Design review: an antibody Fv against G/U mismatch-specific DNA glycosylase

The starting design is an antibody Fv modelled across loops and helices of a bacterial G/U mismatch-specific DNA glycosylase. Every structure and every effect on binding here comes from computation, not experiment.

Target sequence: MLTDIIANHIEVIFCGINPGLKSSNDGFHFSGRSNRFWKVLHQSGFTPYEIEAVNDISLLDFGYGLTTAVERATSRADELSKEEFEEALKSFTSKIIKYQPKYVAFLGKAAYKAFSKKKEILWGEQPENFCGAKVWVLPNTSGLNRGFTLDSLVTYYKEFYHTVNES

Starting design: VH: EVQLLESGGGLVQPGGSLRLSCAASGFTISEYGMAWVRQAPGKGLEWVSLLRGRNGRTYYADSVKGRFTISRDNSKNTLFLQMNRLRVEDTAVYFCVRGKGAGLKYAALWGRGTLVTVSS VL: DIQMTQSPSTLSASVGDRVTMTCRASQTIYRLLAWYQQKPGKAPKLLIYQASTLHSGIPSRFSGSGSGTEFTLTISSLQPDDVATYYCQQYYYDDTFGLGTKVEIK

Co-folded model of the target and the binder:
Amino acid sequence: MLTDIIANHIEVIFCGINPGLKSSNDGFHFSGRSNRFWKVLHQSGFTPYEIEAVNDISLLDFGYGLTTAVERATSRADELSKEEFEEALKSFTSKIIKYQPKYVAFLGKAAYKAFSKKKEILWGEQPENFCGAKVWVLPNTSGLNRGFTLDSLVTYYKEFYHTVNES
Amino acid sequence: EVQLLESGGGLVQPGGSLRLSCAASGFTISEYGMAWVRQAPGKGLEWVSLLRGRNGRTYYADSVKGRFTISRDNSKNTLFLQMNRLRVEDTAVYFCVRGKGAGLKYAALWGRGTLVTVSS
Amino acid sequence: DIQMTQSPSTLSASVGDRVTMTCRASQTIYRLLAWYQQKPGKAPKLLIYQASTLHSGIPSRFSGSGSGTEFTLTISSLQPDDVATYYCQQYYYDDTFGLGTKVEIK
């Protein structure tokens, strides 16, 4: 069972599309060996070391949370229907209103595109807030995302890191 | 070697002000979540204020919001709590605490505490 | 707002006894619970975080368990040095502490 990593006073909530089958079975976020999320967070500066998936809850020590837009686990995110995203929007909205993170970072364009109903989504900072939170859209870290190298992912995530942690 | 040392407590009348200091040694305070936790006589523990590491975003308990200000001076490696318009119910030992990282959800390191007594 | 209830309020036991104390939350806090030890006249000290993870330097006779709404701190063999008040703290929402369990030696 995959539980959100969320609490009050978090700075950023990272929002994946939905759980993968391995993560759902293991009970830890981004536990698939091909997923680069934990390595990207470390190399971009969000965490001072690469967190192991079994210790995903340690993300809170740095003021960051982690959730998914859709709760249903699939082998591929493109298995999710438009209706599933529409139903998930209400639940996700309630989370953001309750926990009031400063930032929401969507991992990939799919969830934010569905939630915002925008035709096109650009990477990076979005012009509109989501329930009071500033919105960023970052590339998905899955090893299946062949459009992005590790270095290019780190470049996008590092820009976000500096935005969040610069005074 | 890693230590937190509070000072600045004392006796003050209601409506008065105090400034608490917490000198940190053995680590760089700007990299960690820092906070004040208080304990009234015979009572439990209460979070008062938190200052996030790095960007310095602050949070306050509703009971002190608008009256207390948390801040830090990175060049002196020191955390502060400015307490204004003090009330009798602010009487407590005030502990300086540090988290494990830039966010602070639980207190990994505690100072010895400094007593604040608000009495007419 | 999440209420934390600790029981018992006072616990007396002999050196060498296995002692347990509980902390209950008014709603699920998942595993987001810490335990602290406070000796008379001293600051609290972190024992356990994430419900069951032992903090660095804490003796292995201390252990924590539980998730959701019910949590237990166990001292496997009580030592004289363990005379203290023990507080739980949830950090899921609004960072609430329990009122403590005072442990005494008979």

Numbering runs sequentially along each chain. Binder residues are marked heavy or light, and unmarked residues are the target's.

In CDR-H2, heavy R52, heavy N55 and heavy R57 gather around E11, the first two also reaching N165. CDR-H3 meets D61 and the N8–H9 backbone. CDR-L3 hydrogen-bonds to N8 and lies against K98 and Y99, while the other light loops cover the helix around I57.

Introducing heavy Y59F is predicted to keep affinity about the same. Either ring rests against H9, so the hydroxyl appears dispensable. The starting design remains the incumbent, the best design so far and the parent of the next mutant.

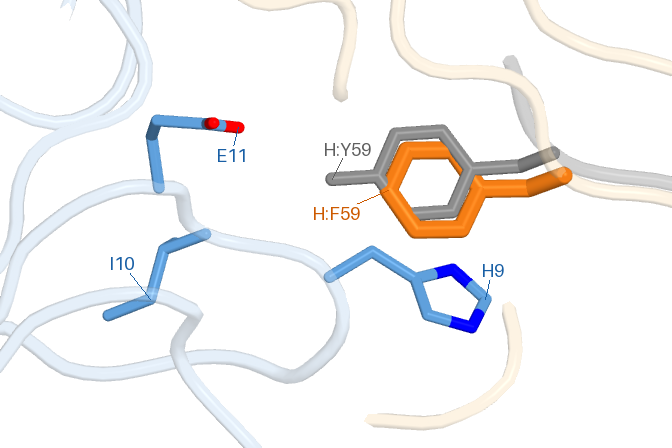
Heavy Y59F beside H9 and E11, with the old side chain gray, the new one orange and target residues blue. Here and below, any dashes link polar atoms that lie close in one sampled model; the text goes by what most predictions agree on, which may be fewer bonds.

The model says heavy N55S, G103S and K105T with light Y92D greatly weaken the interface. The original residues hydrogen-bond to E11, D61, N8 and Y99, among others. The mutant cannot be placed reliably, leaving the cause unresolved.

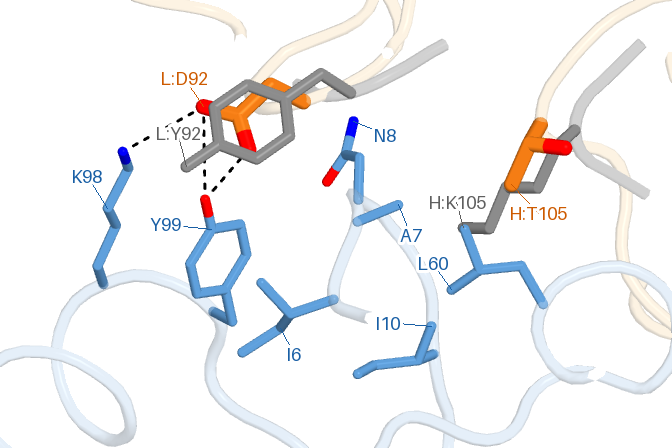
Light Y92D and heavy K105T near N8, K98 and Y99.

For heavy R52F, R54L and A102K with light D94G, the computed call is far worse. No dependable pose emerges. Hydrophobic replacements cannot reproduce the arginines' hydrogen bonds to Y64, Y161 and N165, which may contribute.

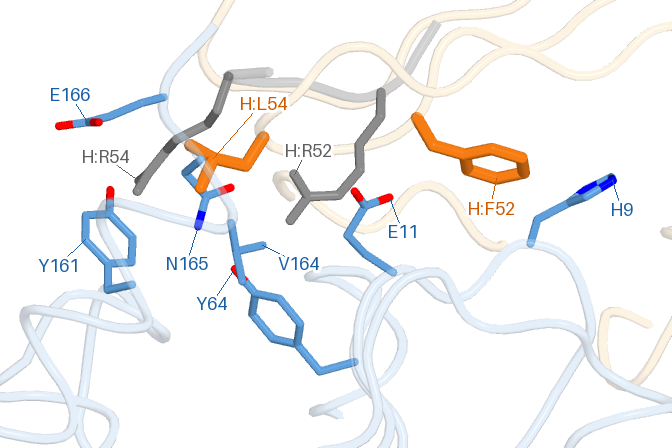
Heavy R52F and R54L, laid onto the earlier design's pose, near E11, Y161 and N165.

The predicted binding verdict on heavy R52K alone is a large loss. Arginine lies against E11 while bonding to Y64, N165 and the F62 backbone; with lysine, the placement is uncertain. Positive charge seems insufficient, probably because one amine cannot span the partners of a guanidinium group.

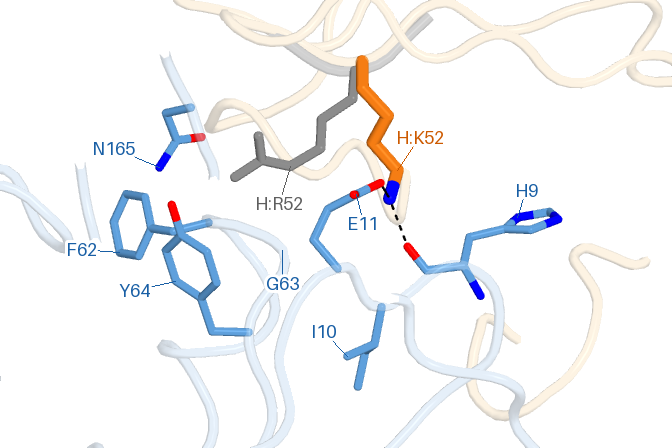
Heavy R52K among E11, F62, Y64 and N165.

Introduced into the incumbent, heavy K105N produces a predicted gain in binding and is carried forward. Asparagine keeps the bond to the N8 backbone and gives up the one to H9. Heavy L50 now meets H9 and light D95 bonds to N8, though light Y93 and heavy N55 shed some contacts. A shorter, neutral side chain may let neighbours settle around this target loop.

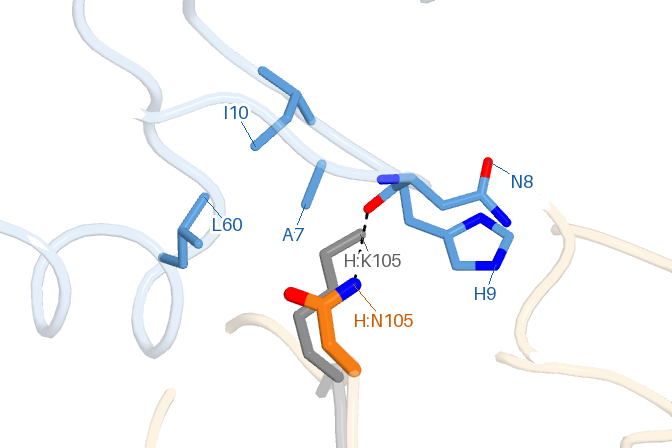
Heavy K105N beside N8 and H9.

Introducing heavy N105L lowers predicted affinity. Leucine touches A7 and L60, but its side chain cannot bond to the N8 backbone, suggesting that the polar link is worth more than the added packing.

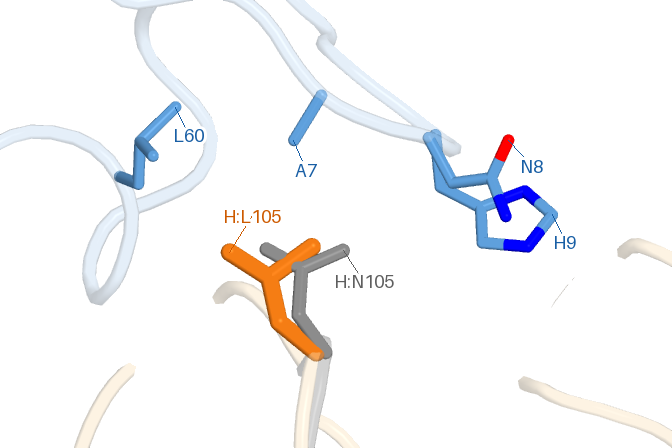
Heavy N105L near A7, N8 and L60.

The model says heavy Y59Q, K100H, A102K and N105S severely weaken the interface. They alter residues facing N8, H9 and D61, but without a trustworthy pose the loss cannot be traced to any one.

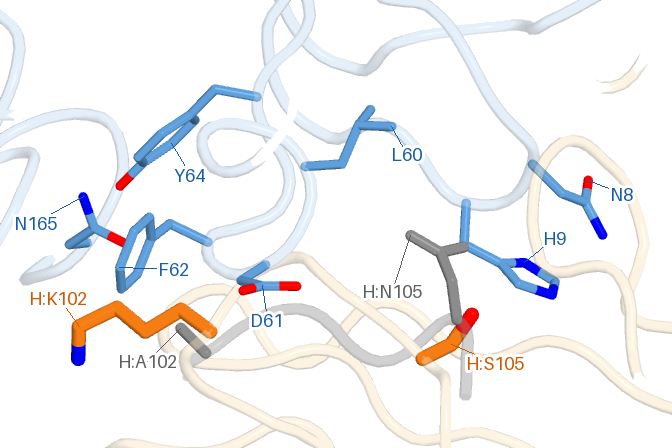
Heavy A102K and N105S, laid onto the earlier design's pose, near N8, D61 and F62.

For heavy K100R with light Y30H, Y92D and Y93L, the computed call is better, and all four join the incumbent. Heavy R100 forms a salt bridge with D61. Light D92 forms another with K98 while keeping the bonds to N8 and Y99. Light L93 preserves packing against K98 and Y99, whereas light H30 lets go of T3. Charge pairing may help, but no substitution is isolated. Light Y92D, earlier part of a losing set, is evidently acceptable here.

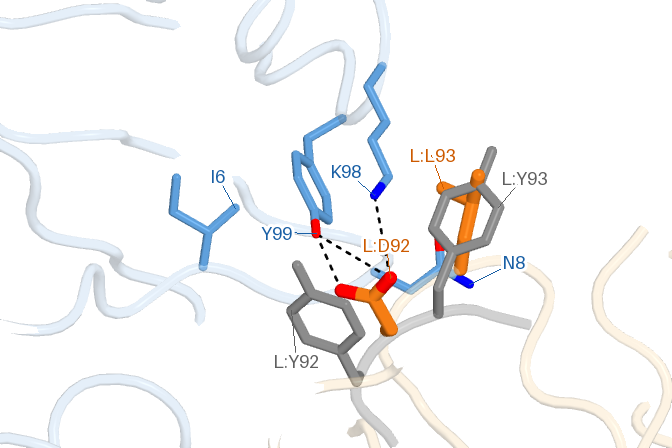
Light Y92D and Y93L beside N8, K98 and Y99.

The predicted binding verdict on heavy R54N, N55S, G101D and N105T is worse. Heavy S55 keeps its bond to E11 but loses V164 and N165, heavy T105 loses the N8 bond, and heavy R52 trades its bonds to F62, Y64 and N165 for contact with H9. Heavy D101 gains packing but sits against D61, where like charges may repel.

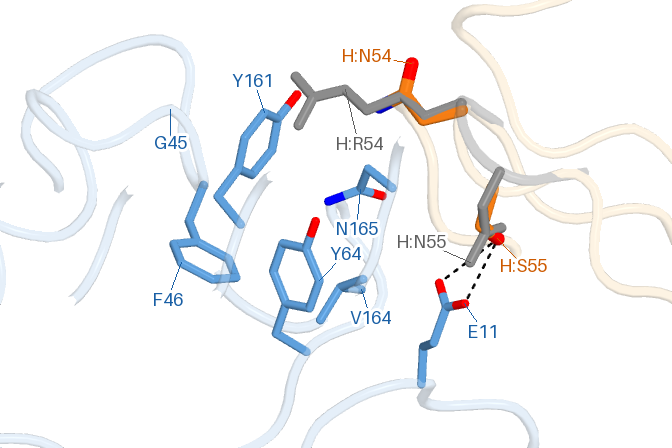
Heavy N55S and R54N near E11, V164 and N165.

Introduced into the incumbent, heavy R52I, Y59T, G103R and Y106K produce a large predicted loss in binding. The complex has no reliable arrangement. Removing heavy R52 could be enough, given the lysine result, though two residues that bond to D61 also change.

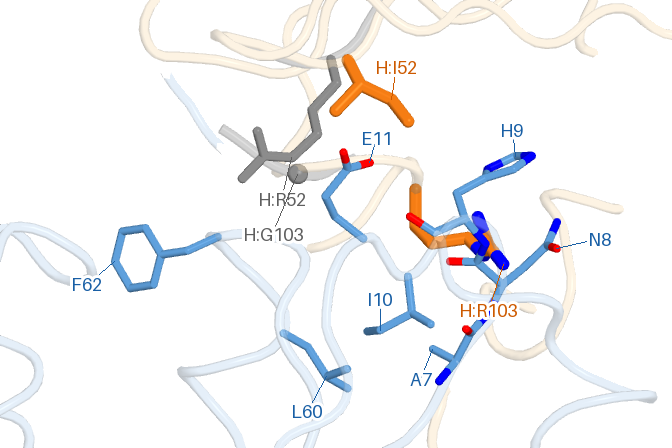
Heavy R52I and G103R, laid onto the earlier design's pose, near H9, E11 and F62.

Introducing heavy G103A keeps predicted affinity about level, so it is not adopted. The backbone bond to D61 survives, and the added methyl group touches F62 without clear benefit.

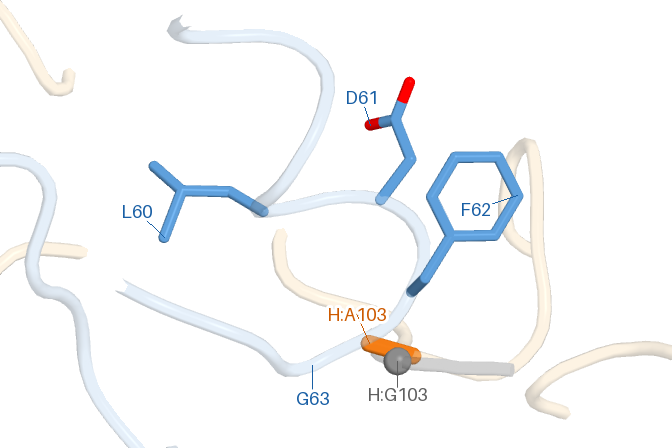
Heavy G103A beside D61 and F62.

The model says heavy G103A together with heavy L104V strengthens the interface, and both are carried forward. Alanine now rests against D61 as well as F62. Heavy L104 only grazes H9, and its replacement makes no lasting target contact. Since alanine alone is neutral, valine appears to matter, perhaps by shaping CDR-H3. The gain comes despite light D92 losing its salt bridge to K98.

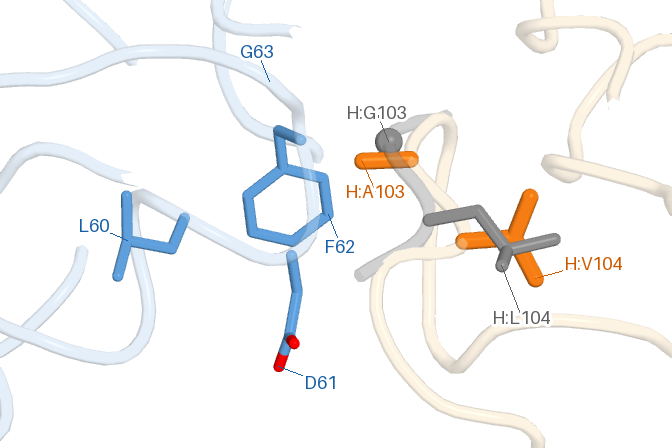
Heavy G103A and L104V near D61 and F62.

For heavy R100N, the computed call is no real difference, and arginine stays. Asparagine still lies against D61 without the salt bridge, suggesting that this charge pair contributes little.

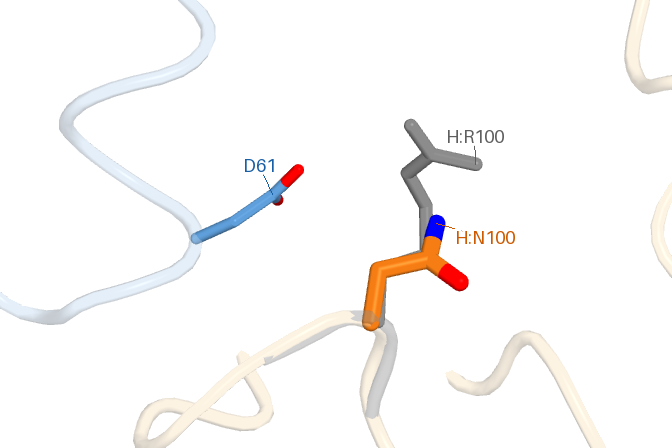
Heavy R100N beside D61.

The predicted binding verdict on heavy L50H and N55Y with light L93Y and D94T is far worse. Heavy Y55 reaches S167 but gives up the bonds to E11 and V164, and packing on F62 and Y99 thins elsewhere. These losses may outweigh new bonds from heavy H50 to H9 and from the light T94 backbone to N8.

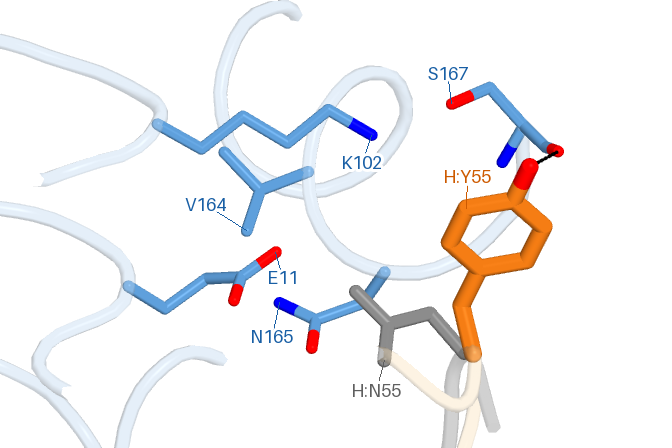
Heavy N55Y near E11, V164, N165 and S167.

Introduced into the incumbent, light L32F and L93F produce a predicted loss in binding. Light F32 exchanges A7 for I57 and L60. Light F93 keeps K98 and Y99, while light D92 stops packing against Y99. The rings may be too bulky, but the contacts offer no clear explanation.

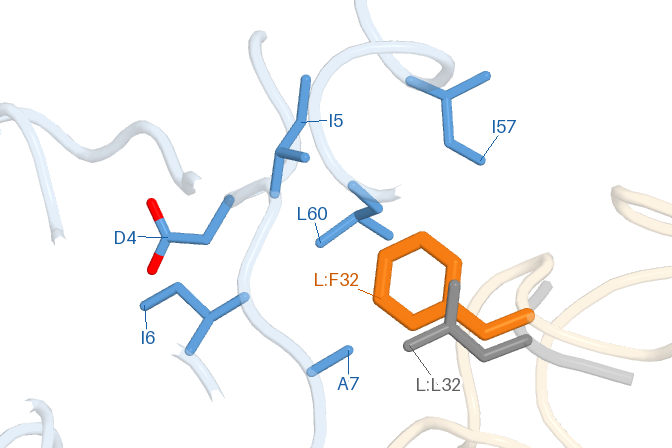
Light L32F near A7, I57 and L60.

Introducing light H30Y, R31K, H55Q and L93G sharply lowers predicted affinity. The first three positions have little or no target contact before or after. Glycine removes the side chain covering K98 and Y99, making it the likeliest cause, and the return of the salt bridge from light D92 to K98 does not rescue the mutant.

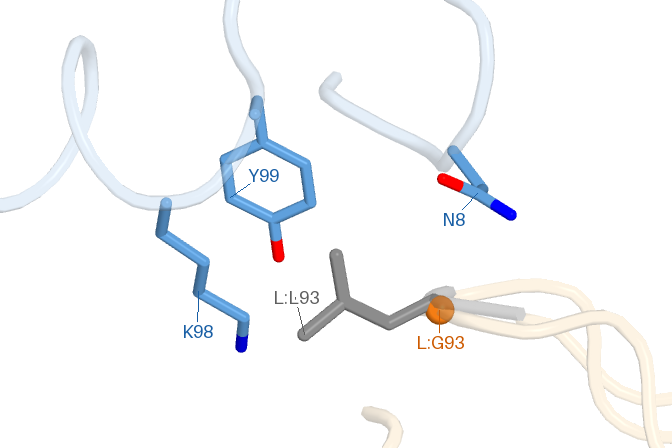
Light L93G near N8, K98 and Y99.

The model says heavy E31M, N55S and A103G with light D94N weaken the interface. Heavy S55 again loses V164 and N165, heavy R52 loses its bonds to Y64 and N165, and heavy G103 gives up packing on D61 and F62. The other two positions scarcely engage the target, so the loss probably lies in CDR-H2, CDR-H3 or both.

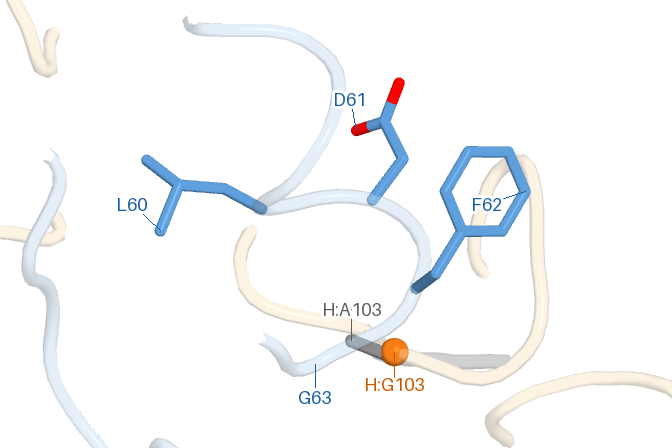
Heavy A103G beside D61 and F62.

The best design overall carries heavy K100R, G103A, L104V and K105N with light Y30H, Y92D and Y93L. It is predicted to bind far better than the start, and its interface is modelled with confidence.

Final design: VH: EVQLLESGGGLVQPGGSLRLSCAASGFTISEYGMAWVRQAPGKGLEWVSLLRGRNGRTYYADSVKGRFTISRDNSKNTLFLQMNRLRVEDTAVYFCVRGRGAAVNYAALWGRGTLVTVSS VL: DIQMTQSPSTLSASVGDRVTMTCRASQTIHRLLAWYQQKPGKAPKLLIYQASTLHSGIPSRFSGSGSGTEFTLTISSLQPDDVATYYCQQYDLDDTFGLGTKVEIK

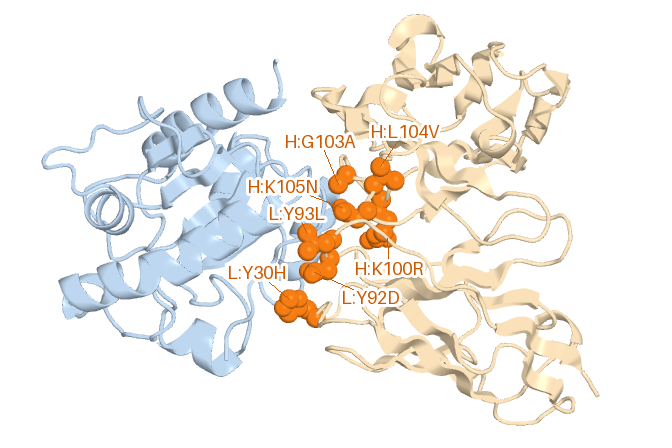
The final complex, with the target pale blue, the binder pale orange and side chains that differ from the start as orange spheres.

Around E11, Y64, V164 and N165, the predictions favor a polar network built on arginine at heavy 52, where even lysine fares badly. They also favor asparagine at heavy 55, although its replacements appear only in combinations. The N8 loop suits a short hydrogen-bonding amide at heavy 105 over lysine or leucine, supported by the CDR-L3 backbone and light D95.

At D61 and F62, the predictions favor backbone hydrogen bonds and close packing from CDR-H3, with alanine at heavy 103 paired with valine at heavy 104. K98 and Y99 appear to want a medium hydrophobic side chain such as leucine at light 93. The hydroxyl at heavy 59 and the salt bridges to D61 and K98 look optional. The changes to avoid are those that strip hydrogen bonds from heavy 52, 55 or 105 and, more tentatively, glycine at light 93 or paired phenylalanines at light 32 and 93.